A lone tryptophan, on a helix near the end of the chain, marks a mostly helical binding site that mixes acidic side chains with alanines and leucines. The site belongs to the preprotein translocase subunit SecD from Pseudomonadota, and the binder is a nanobody.

Target sequence, possibly a single domain of the protein: MRAEQLLPDDQDRLDAGDTTIRKGTVGAFLINARVLTDPHASTDERARAEADVLDALPALRALGLFDVLDVRDRALRAWLDAH

Starting nanobody: EVQLVESGGGVVQPGGSLRLSCAASGFTLGKRSMYWYRQAAGIERELIAYIDLLGNINYVDSVKGRFTISRDNSENTMYLQMNSLRAEDTGLYYCARPQLRGERRGPGRDGYYHWGQGTLVTVSS

A model of the two together, with the target as the first chain:
């Protein structure tokens, strides 16, 4: 399956049951995960990234991201698994 | 419903100690980053200490060595032990948790955190 077969260029989102998956969900997760593991990020940046990761978890799970991949940072992985 | 309730504020002499409590309901405190802020009259709230989502504890320089943040996950409560208090520590002390995107929105820091009501600490002779 190609990326445009899953989410055509003229669509921003995909519905999977009760979960809406926006275009860019994995990319945003990677950006937020980098903030959460960056010791130099500001507390406001961390707070936004934490909230955004938690809000995205249903979509990330509906995609099956964590069925195939693990987060390399052990503390972040444990935190994600606790939710 | 998410609630944060601060307690333990009071009047103390310089050099004294207080222990503040932040009791949480509606969420598991140990699963979220948690923050202590304070606000002196006429200025914006300032960060003083936090526990991040990875469990690391951080303090601003002005309180390092005098304040100790901790939590008791069985009581769903965070603490701030304040020792060697100074007049400049006087203010209203708030605990805060990062707000989820769907809970509340607002400009700046007030919209990014769920806040408690605050507990007043007065350090005076």
């Amino acid at each position: 399956m190609r990326a445009e077969q899953l989410l055509p260029d003229d669509q921003d989102r995909l519905d999977a049951g009760d979960t809406t998956i926006r275009k860019g969900t994995v990319g945003a997760f990677l950006i937020n995960a980098r903030v959460l593991t960056d010791p130099h990020a500001s507390t406001d940046e961390r707070a936004r990234a934490e909230a955004d990761v938690l809000d995205a978890l249903p979509a990330l799970r509906a995609l099956g991201l964590f069925d195939v991949l693990d987060v390399r940072d052990r503390a972040l992985r444990a935190w994600l698994d606790a939710h | 419903e998410v609630q944060l309730v601060e307690s333990g504020g009071g009047v103390v002499q310089p050099g004294g100690s207080l222990r503040l409590s932040c009791a949480a309901s509606g969420f598991t405190l140990g699963k979220r980053s948690m923050y202590w802020y304070r606000q002196a009259a006429g200025i914006e709230r300032e960060l003083i200490a936090y526990i991040d989502l990875l469990g690391n504890i951080n303090y601003v320089d002005s309180v390092k060595g005098r304040f100790t943040i901790s939590r008791d996950n069985s009581e769903n409560t965070m603490y701030l032990q304040m020792n060697s208090l100074r007049a400049e520590d006087t203010g209203l002390y708030y605990c805060a948790r990062p707000q989820l995107r769907g809970e509340r929105r607002g400009p700046g820091r007030d919209g990014y955190y769920h806040w408690g009501q605050g507990t007043l600490v007065t350090v005076s002779s």

All structures and binding effects here come from computed models of the complex, not from measurements. Residues are numbered sequentially along each chain, without an antibody numbering scheme. Each variant is made from, and compared with, the best design so far, called the reference.

## Position 99

Q: Gln99, in the binder's CDR3, only grazes target Ala51. What does Gln99Ala do?

A: It is expected to help greatly, and this variant becomes the reference. Ala99 also just grazes target Ala51, while binder Tyr112 gains contact with target Asp44. The smaller residue may let the loop settle better, though the contacts hardly explain so large a gain.

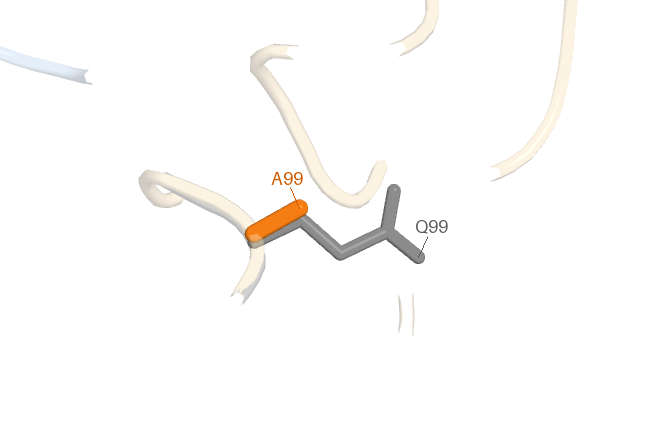
Gln99Ala is shown with the old side chain gray and the new one orange; target residues, blue in close-ups, are too distant to appear here. Only one of the repeated predictions is pictured each time, with dashes for its possible hydrogen bonds; the text follows the consensus of the predictions, so the two can differ.

## Position 33

Q: Ser33 in CDR1 hydrogen-bonds to target Glu50 through both backbone and side chain. How does Ser33Lys fare?

A: The replacement is expected to hurt badly. No reliable binding pose emerges. Although its charge complements the glutamate, lysine is probably too long for a spot where the backbone comes so close.

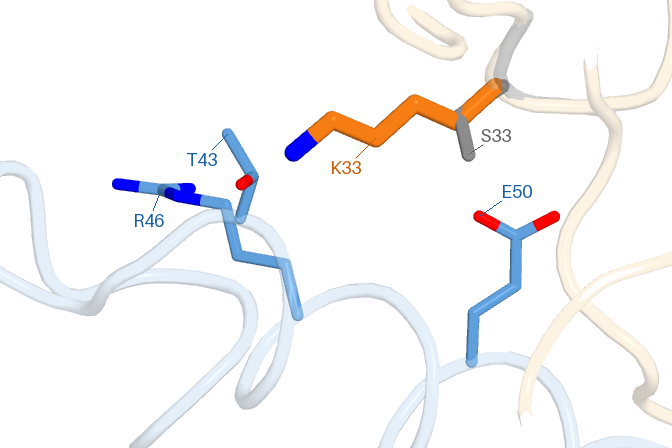
Ser33Lys is overlaid on the reference pose, beside target Thr43, Arg46 and Glu50.

## Position 35

Q: Tyr35 in CDR1 rests against target Thr43. What follows from Tyr35Asp?

A: This is expected to hurt severely, and the complex can no longer be modelled with confidence. A short, charged side chain probably cannot cover the threonine as the ring does.

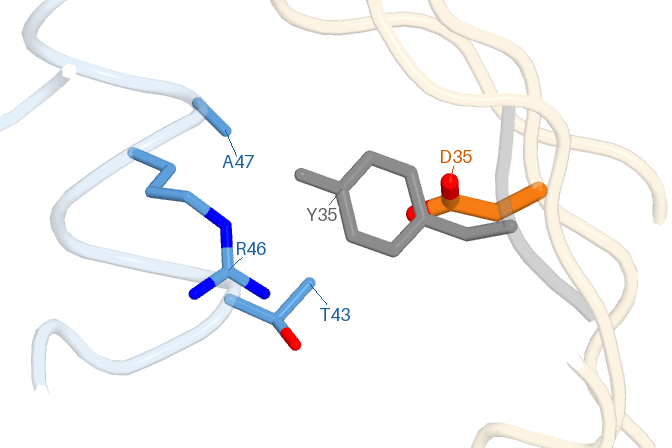
Tyr35Asp appears with target Thr43, Arg46 and Ala47.

## Positions 98 and 113

Q: In CDR3, Pro98 lies against target Ala47 and Glu50. Binder Tyr113 also covers that alanine and hydrogen-bonds to target Asp44 and the Thr43 backbone. What about Pro98Ala with Tyr113Leu?

A: Together they are expected to hurt. Ala98 keeps only target Ala47, which Leu113 scarcely reaches, and binder Arg109 loses its salt bridge to target Asp44. The missing polar bonds are a plausible cause, but the blame cannot be divided between the replacements.

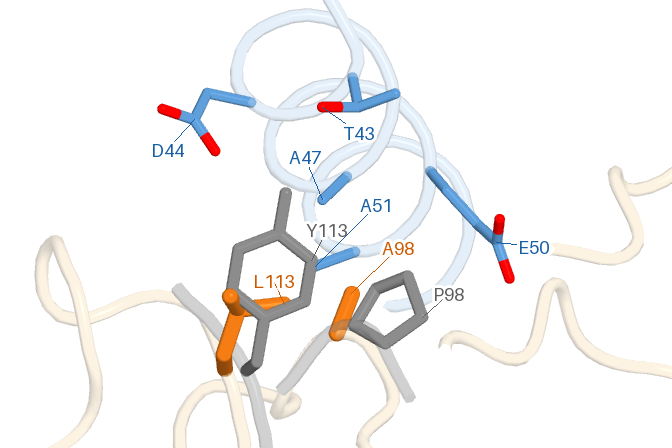
Pro98Ala and Tyr113Leu face target Thr43, Asp44, Ala47, Glu50 and Ala51.

## Position 35 again

Q: What if the binder's ring against target Thr43 grows, with Tyr35Trp?

A: Tryptophan is expected to hurt greatly, leaving no dependable pose. Taken with the aspartate result, this suggests a space that suits tyrosine's particular size and shape.

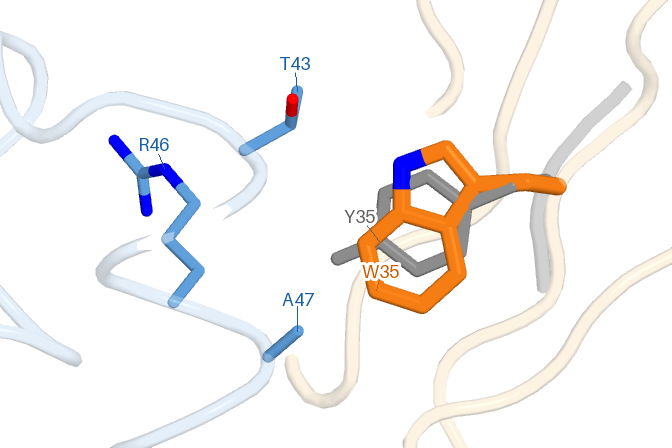
Tyr35Trp is drawn near target Thr43, Arg46 and Ala47.

## Positions 50 and 112

Q: Tyr50 in CDR2 touches target Thr43, and Tyr112 in CDR3 lies against target Asp44 and Arg48. What do Tyr50Asp and Tyr112Leu do together?

A: The pair is expected to help, and both are carried forward. Leu112 keeps the same two partners, while Asp50 has little contact with target Thr43. Removing a ring may ease crowding, but this variant alone cannot show which replacement matters.

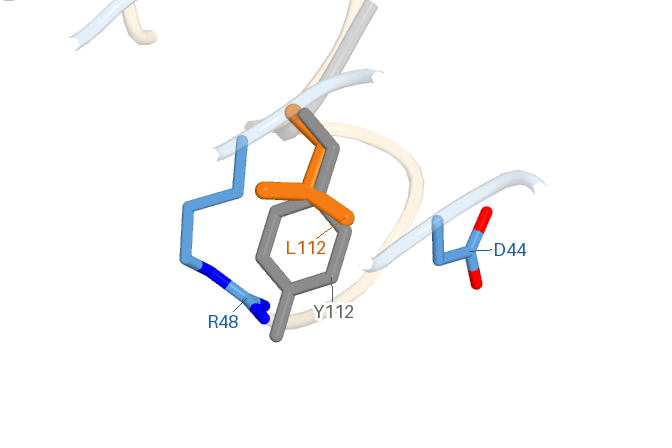
Tyr112Leu is shown with target Asp44 and Arg48.

## Position 113

Q: Binder Tyr113 now hydrogen-bonds to target Asp44 and covers target Ala47. What is the effect of Tyr113Val?

A: It is expected to hurt a great deal. Val113 makes no consistent contact, and binder Leu100 loses touch with target Asp55. Valine seems too short to reach the helix, and its side chain cannot form a hydrogen bond.

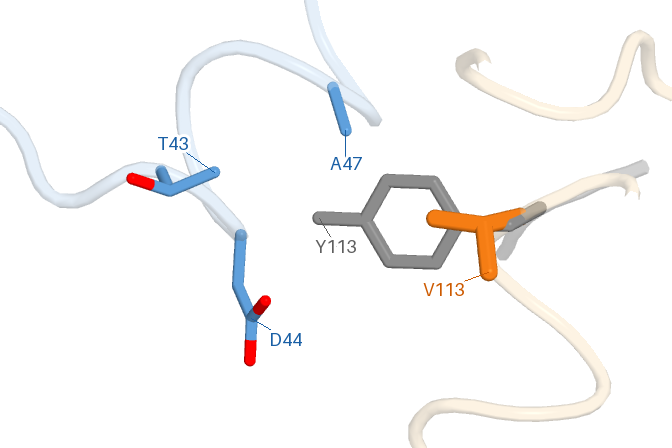
Tyr113Val appears beside target Thr43, Asp44 and Ala47.

## Position 32

Q: Arg32 in CDR1 forms a salt bridge with target Glu50 and leans on target Leu54. How does Arg32His compare?

A: Little change is expected, so the reference keeps arginine. His32 only brushes target Glu50, Leu54 and His83. Binder Arg101 takes over from Leu100 in packing against target Asp55, and binder Tyr113 adds packing against target Asp44. These shifts may offset the lost salt bridge.

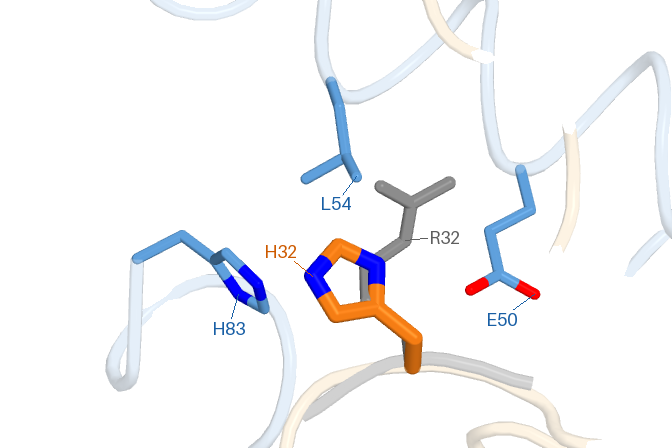
Arg32His is drawn with target Glu50, Leu54 and His83.

## Position 54

Q: The binder's own Leu54, in CDR2, sits against target Ala75 and Leu76. What happens with Leu54Phe?

A: Phenylalanine is expected to help, and it joins the reference. It touches the same two residues, and its broader ring probably covers this nonpolar patch more fully.

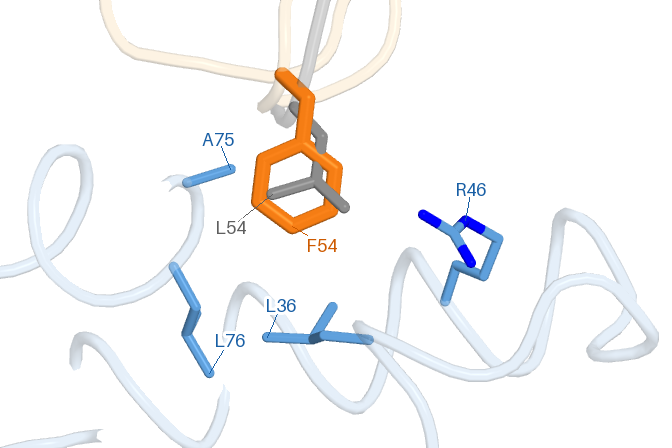
Leu54Phe is shown among target Leu36, Arg46, Ala75 and Leu76.

## Position 98

Q: Binder Pro98 contacts target Ala47 and Glu50. What does Pro98Arg bring?

A: The replacement is expected to hurt sharply, with no trustworthy pose to inspect. Arginine may be too bulky this close to the helix, and losing proline may also loosen CDR3.

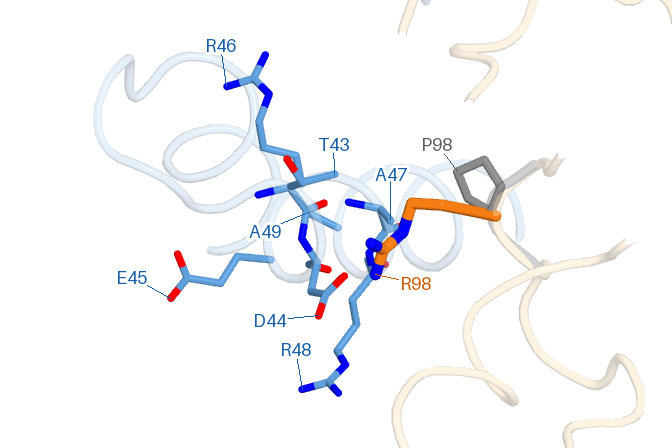
Pro98Arg is overlaid on the reference pose, along target residues Thr43 to Ala49.

## Positions 33 and 113

Q: Binder Ser33 bonds to target Glu50, and binder Tyr113 meets target Asp44 and Ala47. How do Ser33Asn and Tyr113Ile fare together?

A: They are expected to hurt greatly. The nanobody cannot be placed with confidence, perhaps because two hydrogen-bonding positions are disturbed at once. Their separate effects cannot be read from this variant.

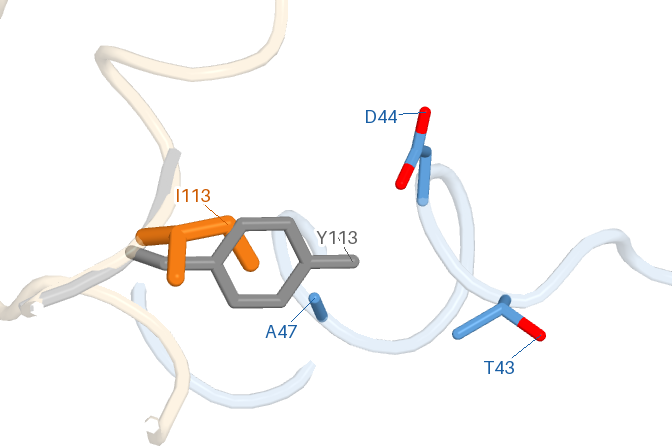
Tyr113Ile is overlaid on the reference pose, near target Thr43, Asp44 and Ala47.

## Position 33 alone

Q: What does Ser33Asn do by itself, where the binder's serine bonds to target Glu50?

A: Even alone, it is expected to hurt badly. Asn33 keeps both hydrogen bonds and presses against the glutamate, but binder Leu53 loses target Leu36 and binder Leu112 loses target Arg48. The extra bulk may shift the binder, which would fit the lysine result too.

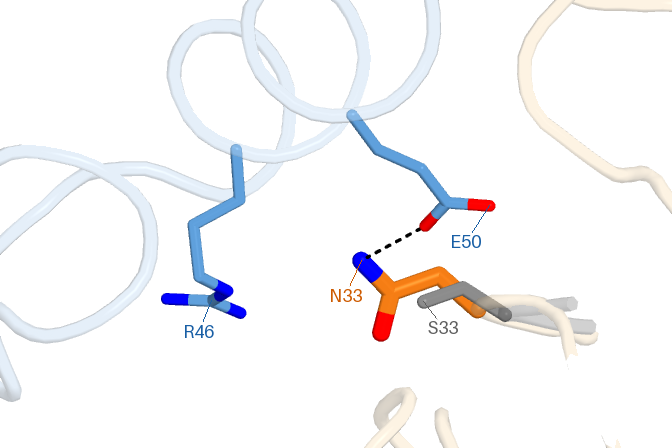
Ser33Asn appears with target Arg46 and Glu50.

## Position 109

Q: Arg109 in CDR3 makes a salt bridge with target Asp44. What comes of Arg109Gln?

A: Predicted binding stays about level, and the reference is unchanged. Gln109 only skims the aspartate. The bridge apparently adds little, possibly because binder Tyr113 already gives that residue a polar partner.

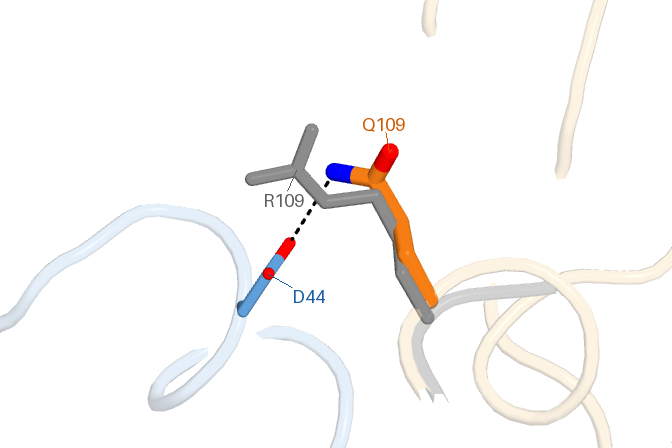
Arg109Gln is shown beside target Asp44.

## Positions 52 and 53

Q: In CDR2, binder Asp52 has no lasting target contact, while Leu53 touches target Leu36, Glu50 and Trp79. What about Asp52Phe with Leu53Val?

A: The pair is expected neither to help nor to hurt, and is not kept. Phe52 reaches target Leu36 and Arg46, while Val53 retains only target Trp79. Binder Phe54 also gains that tryptophan, and binder Leu112 gains target Ala47. The packing gained may simply balance the packing lost.

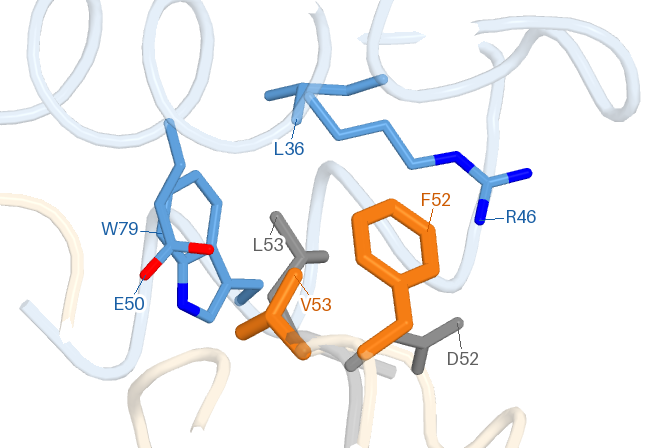
Asp52Phe and Leu53Val are drawn with target Leu36, Arg46, Glu50 and Trp79.

## Position 112

Q: Binder Leu112 lies against target Asp44 and Arg48. What happens when Leu112Tyr restores the starting residue?

A: No real difference is expected, and leucine stays. Tyrosine touches the same two residues, although binder Lys31 loses its packing against target Ala82. Since either side chain serves, the earlier paired gain probably owes more to Tyr50Asp.

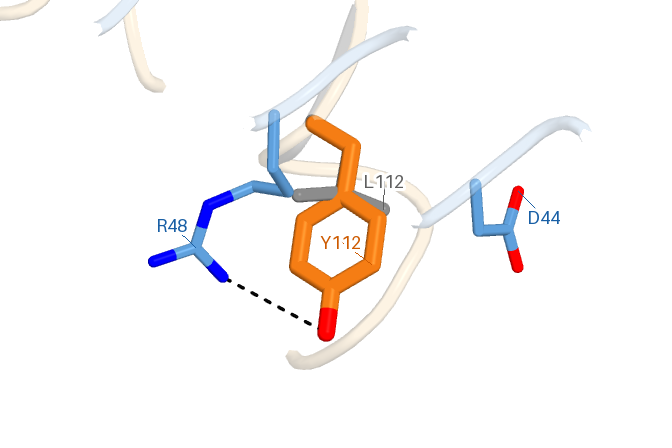
Leu112Tyr appears next to target Asp44 and Arg48.

## Position 54 again

Q: Binder Phe54 covers target Ala75 and Leu76. How does Phe54Ser compare?

A: Serine is expected to hurt severely. It keeps only a glancing contact with target Ala75, and packing is lost between binder Lys31 and target Ala82, and between binder Leu53 and target Glu50. The order of phenylalanine, leucine and then serine suggests that this patch rewards nonpolar bulk.

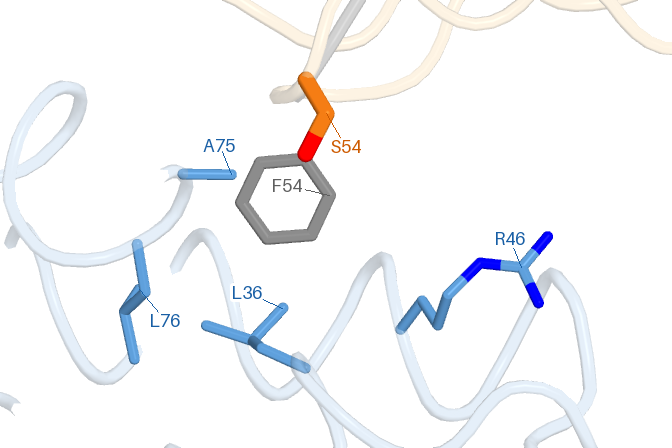
Phe54Ser is shown among target Leu36, Arg46, Ala75 and Leu76.

## A charge at position 113

Q: Binder Tyr113 bonds to target Asp44 and rests on target Ala47. What does Tyr113Arg do?

A: This is expected to hurt. Arg113 forms a salt bridge with the aspartate but gives up the alanine, and binder Arg104 and Arg109 lose their bridges to target Asp52 and Asp44, respectively. The new charge may displace existing pairings while failing to replace the ring's packing.

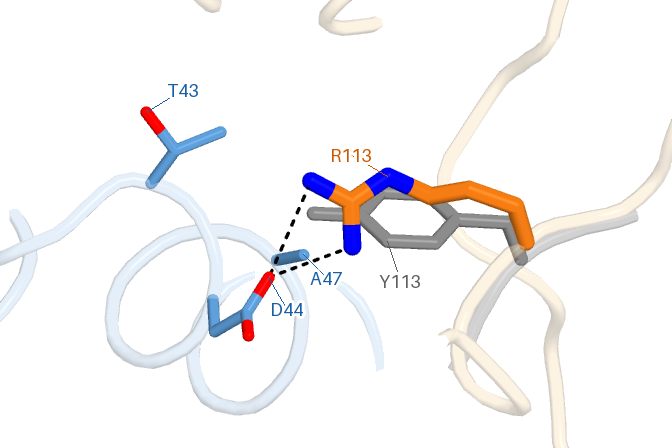
Tyr113Arg is drawn with target Thr43, Asp44 and Ala47.

## An amide at position 113

Q: How does Tyr113Asn fare in the same binder position, facing target Asp44 and Ala47?

A: It is expected to hurt greatly, and no convincing pose is found. Asparagine can form hydrogen bonds, but probably lacks the reach and flat surface that let tyrosine engage both residues.

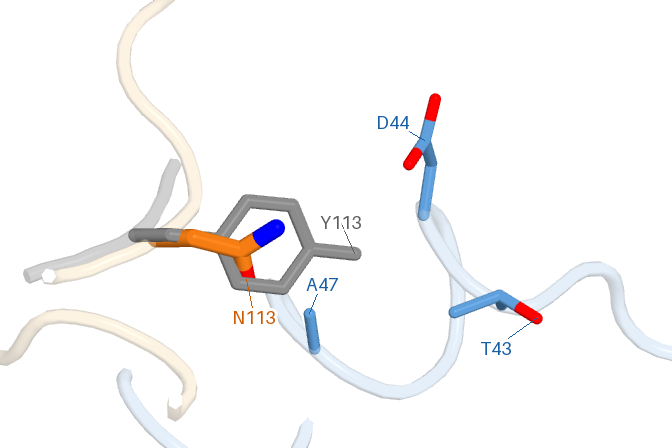
Tyr113Asn appears near target Thr43, Asp44 and Ala47.

## Positions 32 and 113

Q: Binder Arg32 engages target Glu50 and Leu54, and binder Tyr113 engages target Asp44 and Ala47. What follows from Arg32Lys with Tyr113Lys?

A: The combination is expected to hurt badly, and the pose is too uncertain to assign contacts. Earlier variants make the lost tyrosine the likelier cause, though neither lysine is tested alone.

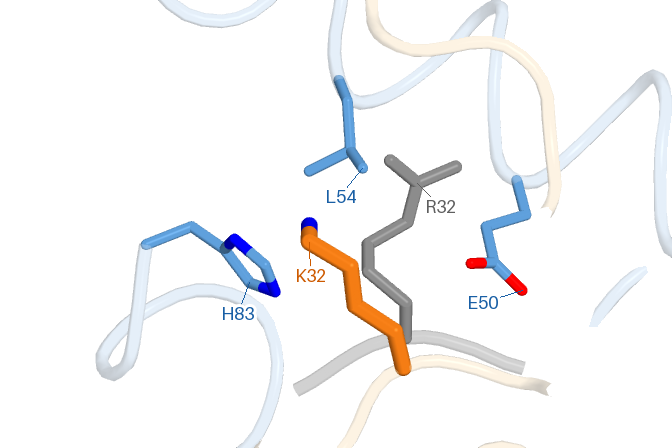
Arg32Lys is overlaid on the reference pose, beside target Glu50, Leu54 and His83.

## The best design

The best design of the series is the Leu54Phe variant, which also carries Gln99Ala, Tyr50Asp and Tyr112Leu. It is predicted to bind far better than the starting nanobody, with moderate confidence in the modelled interface.

Its sequence: EVQLVESGGGVVQPGGSLRLSCAASGFTLGKRSMYWYRQAAGIERELIADIDLFGNINYVDSVKGRFTISRDNSENTMYLQMNSLRAEDTGLYYCARPALRGERRGPGRDGLYHWGQGTLVTVSS

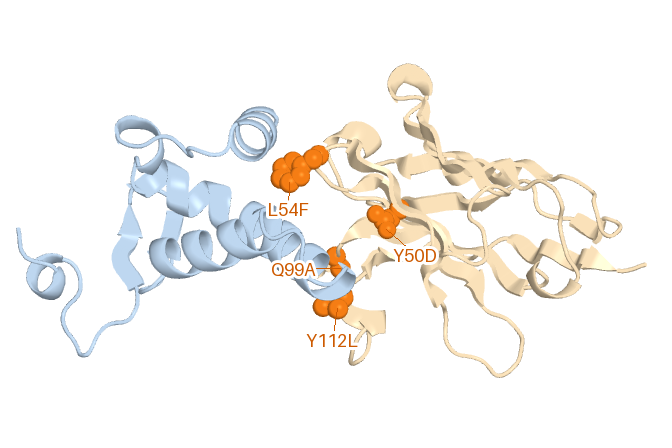
The whole complex is shown with the target pale blue, the binder pale orange and the side chains that differ from the start as orange spheres.

## What this target wants

The predictions favor a close fit along the target helix that carries Thr43, Asp44, Ala47 and Glu50. On the binder, that means a small serine at 33 to hydrogen-bond with the glutamate, tyrosine at 35 against the threonine, and tyrosine at 113 to span the aspartate and alanine. They also favor compact residues in CDR3, with proline at 98 and alanine at 99, and probably aspartate over tyrosine at binder position 50.

Against target Ala75 and Leu76, the models prefer a large nonpolar side chain at binder position 54, with phenylalanine the best of those tried. Binder Leu53 adds packing around target Trp79. Binder Lys31, Leu100, Arg101 and Arg104 also make contacts, but their preferences are untested. There is more freedom at binder positions 32, 109 and 112, where histidine, glutamine and tyrosine, respectively, leave predicted binding about the same.

The predictions argue against enlarging binder residue 33, replacing the tyrosines at 35 and 113, or making 54 small and polar. Although the site is acidic, the positive charges tried at 33, 98 and 113 are all expected to hurt, so shape appears to count for more there than complementary charge.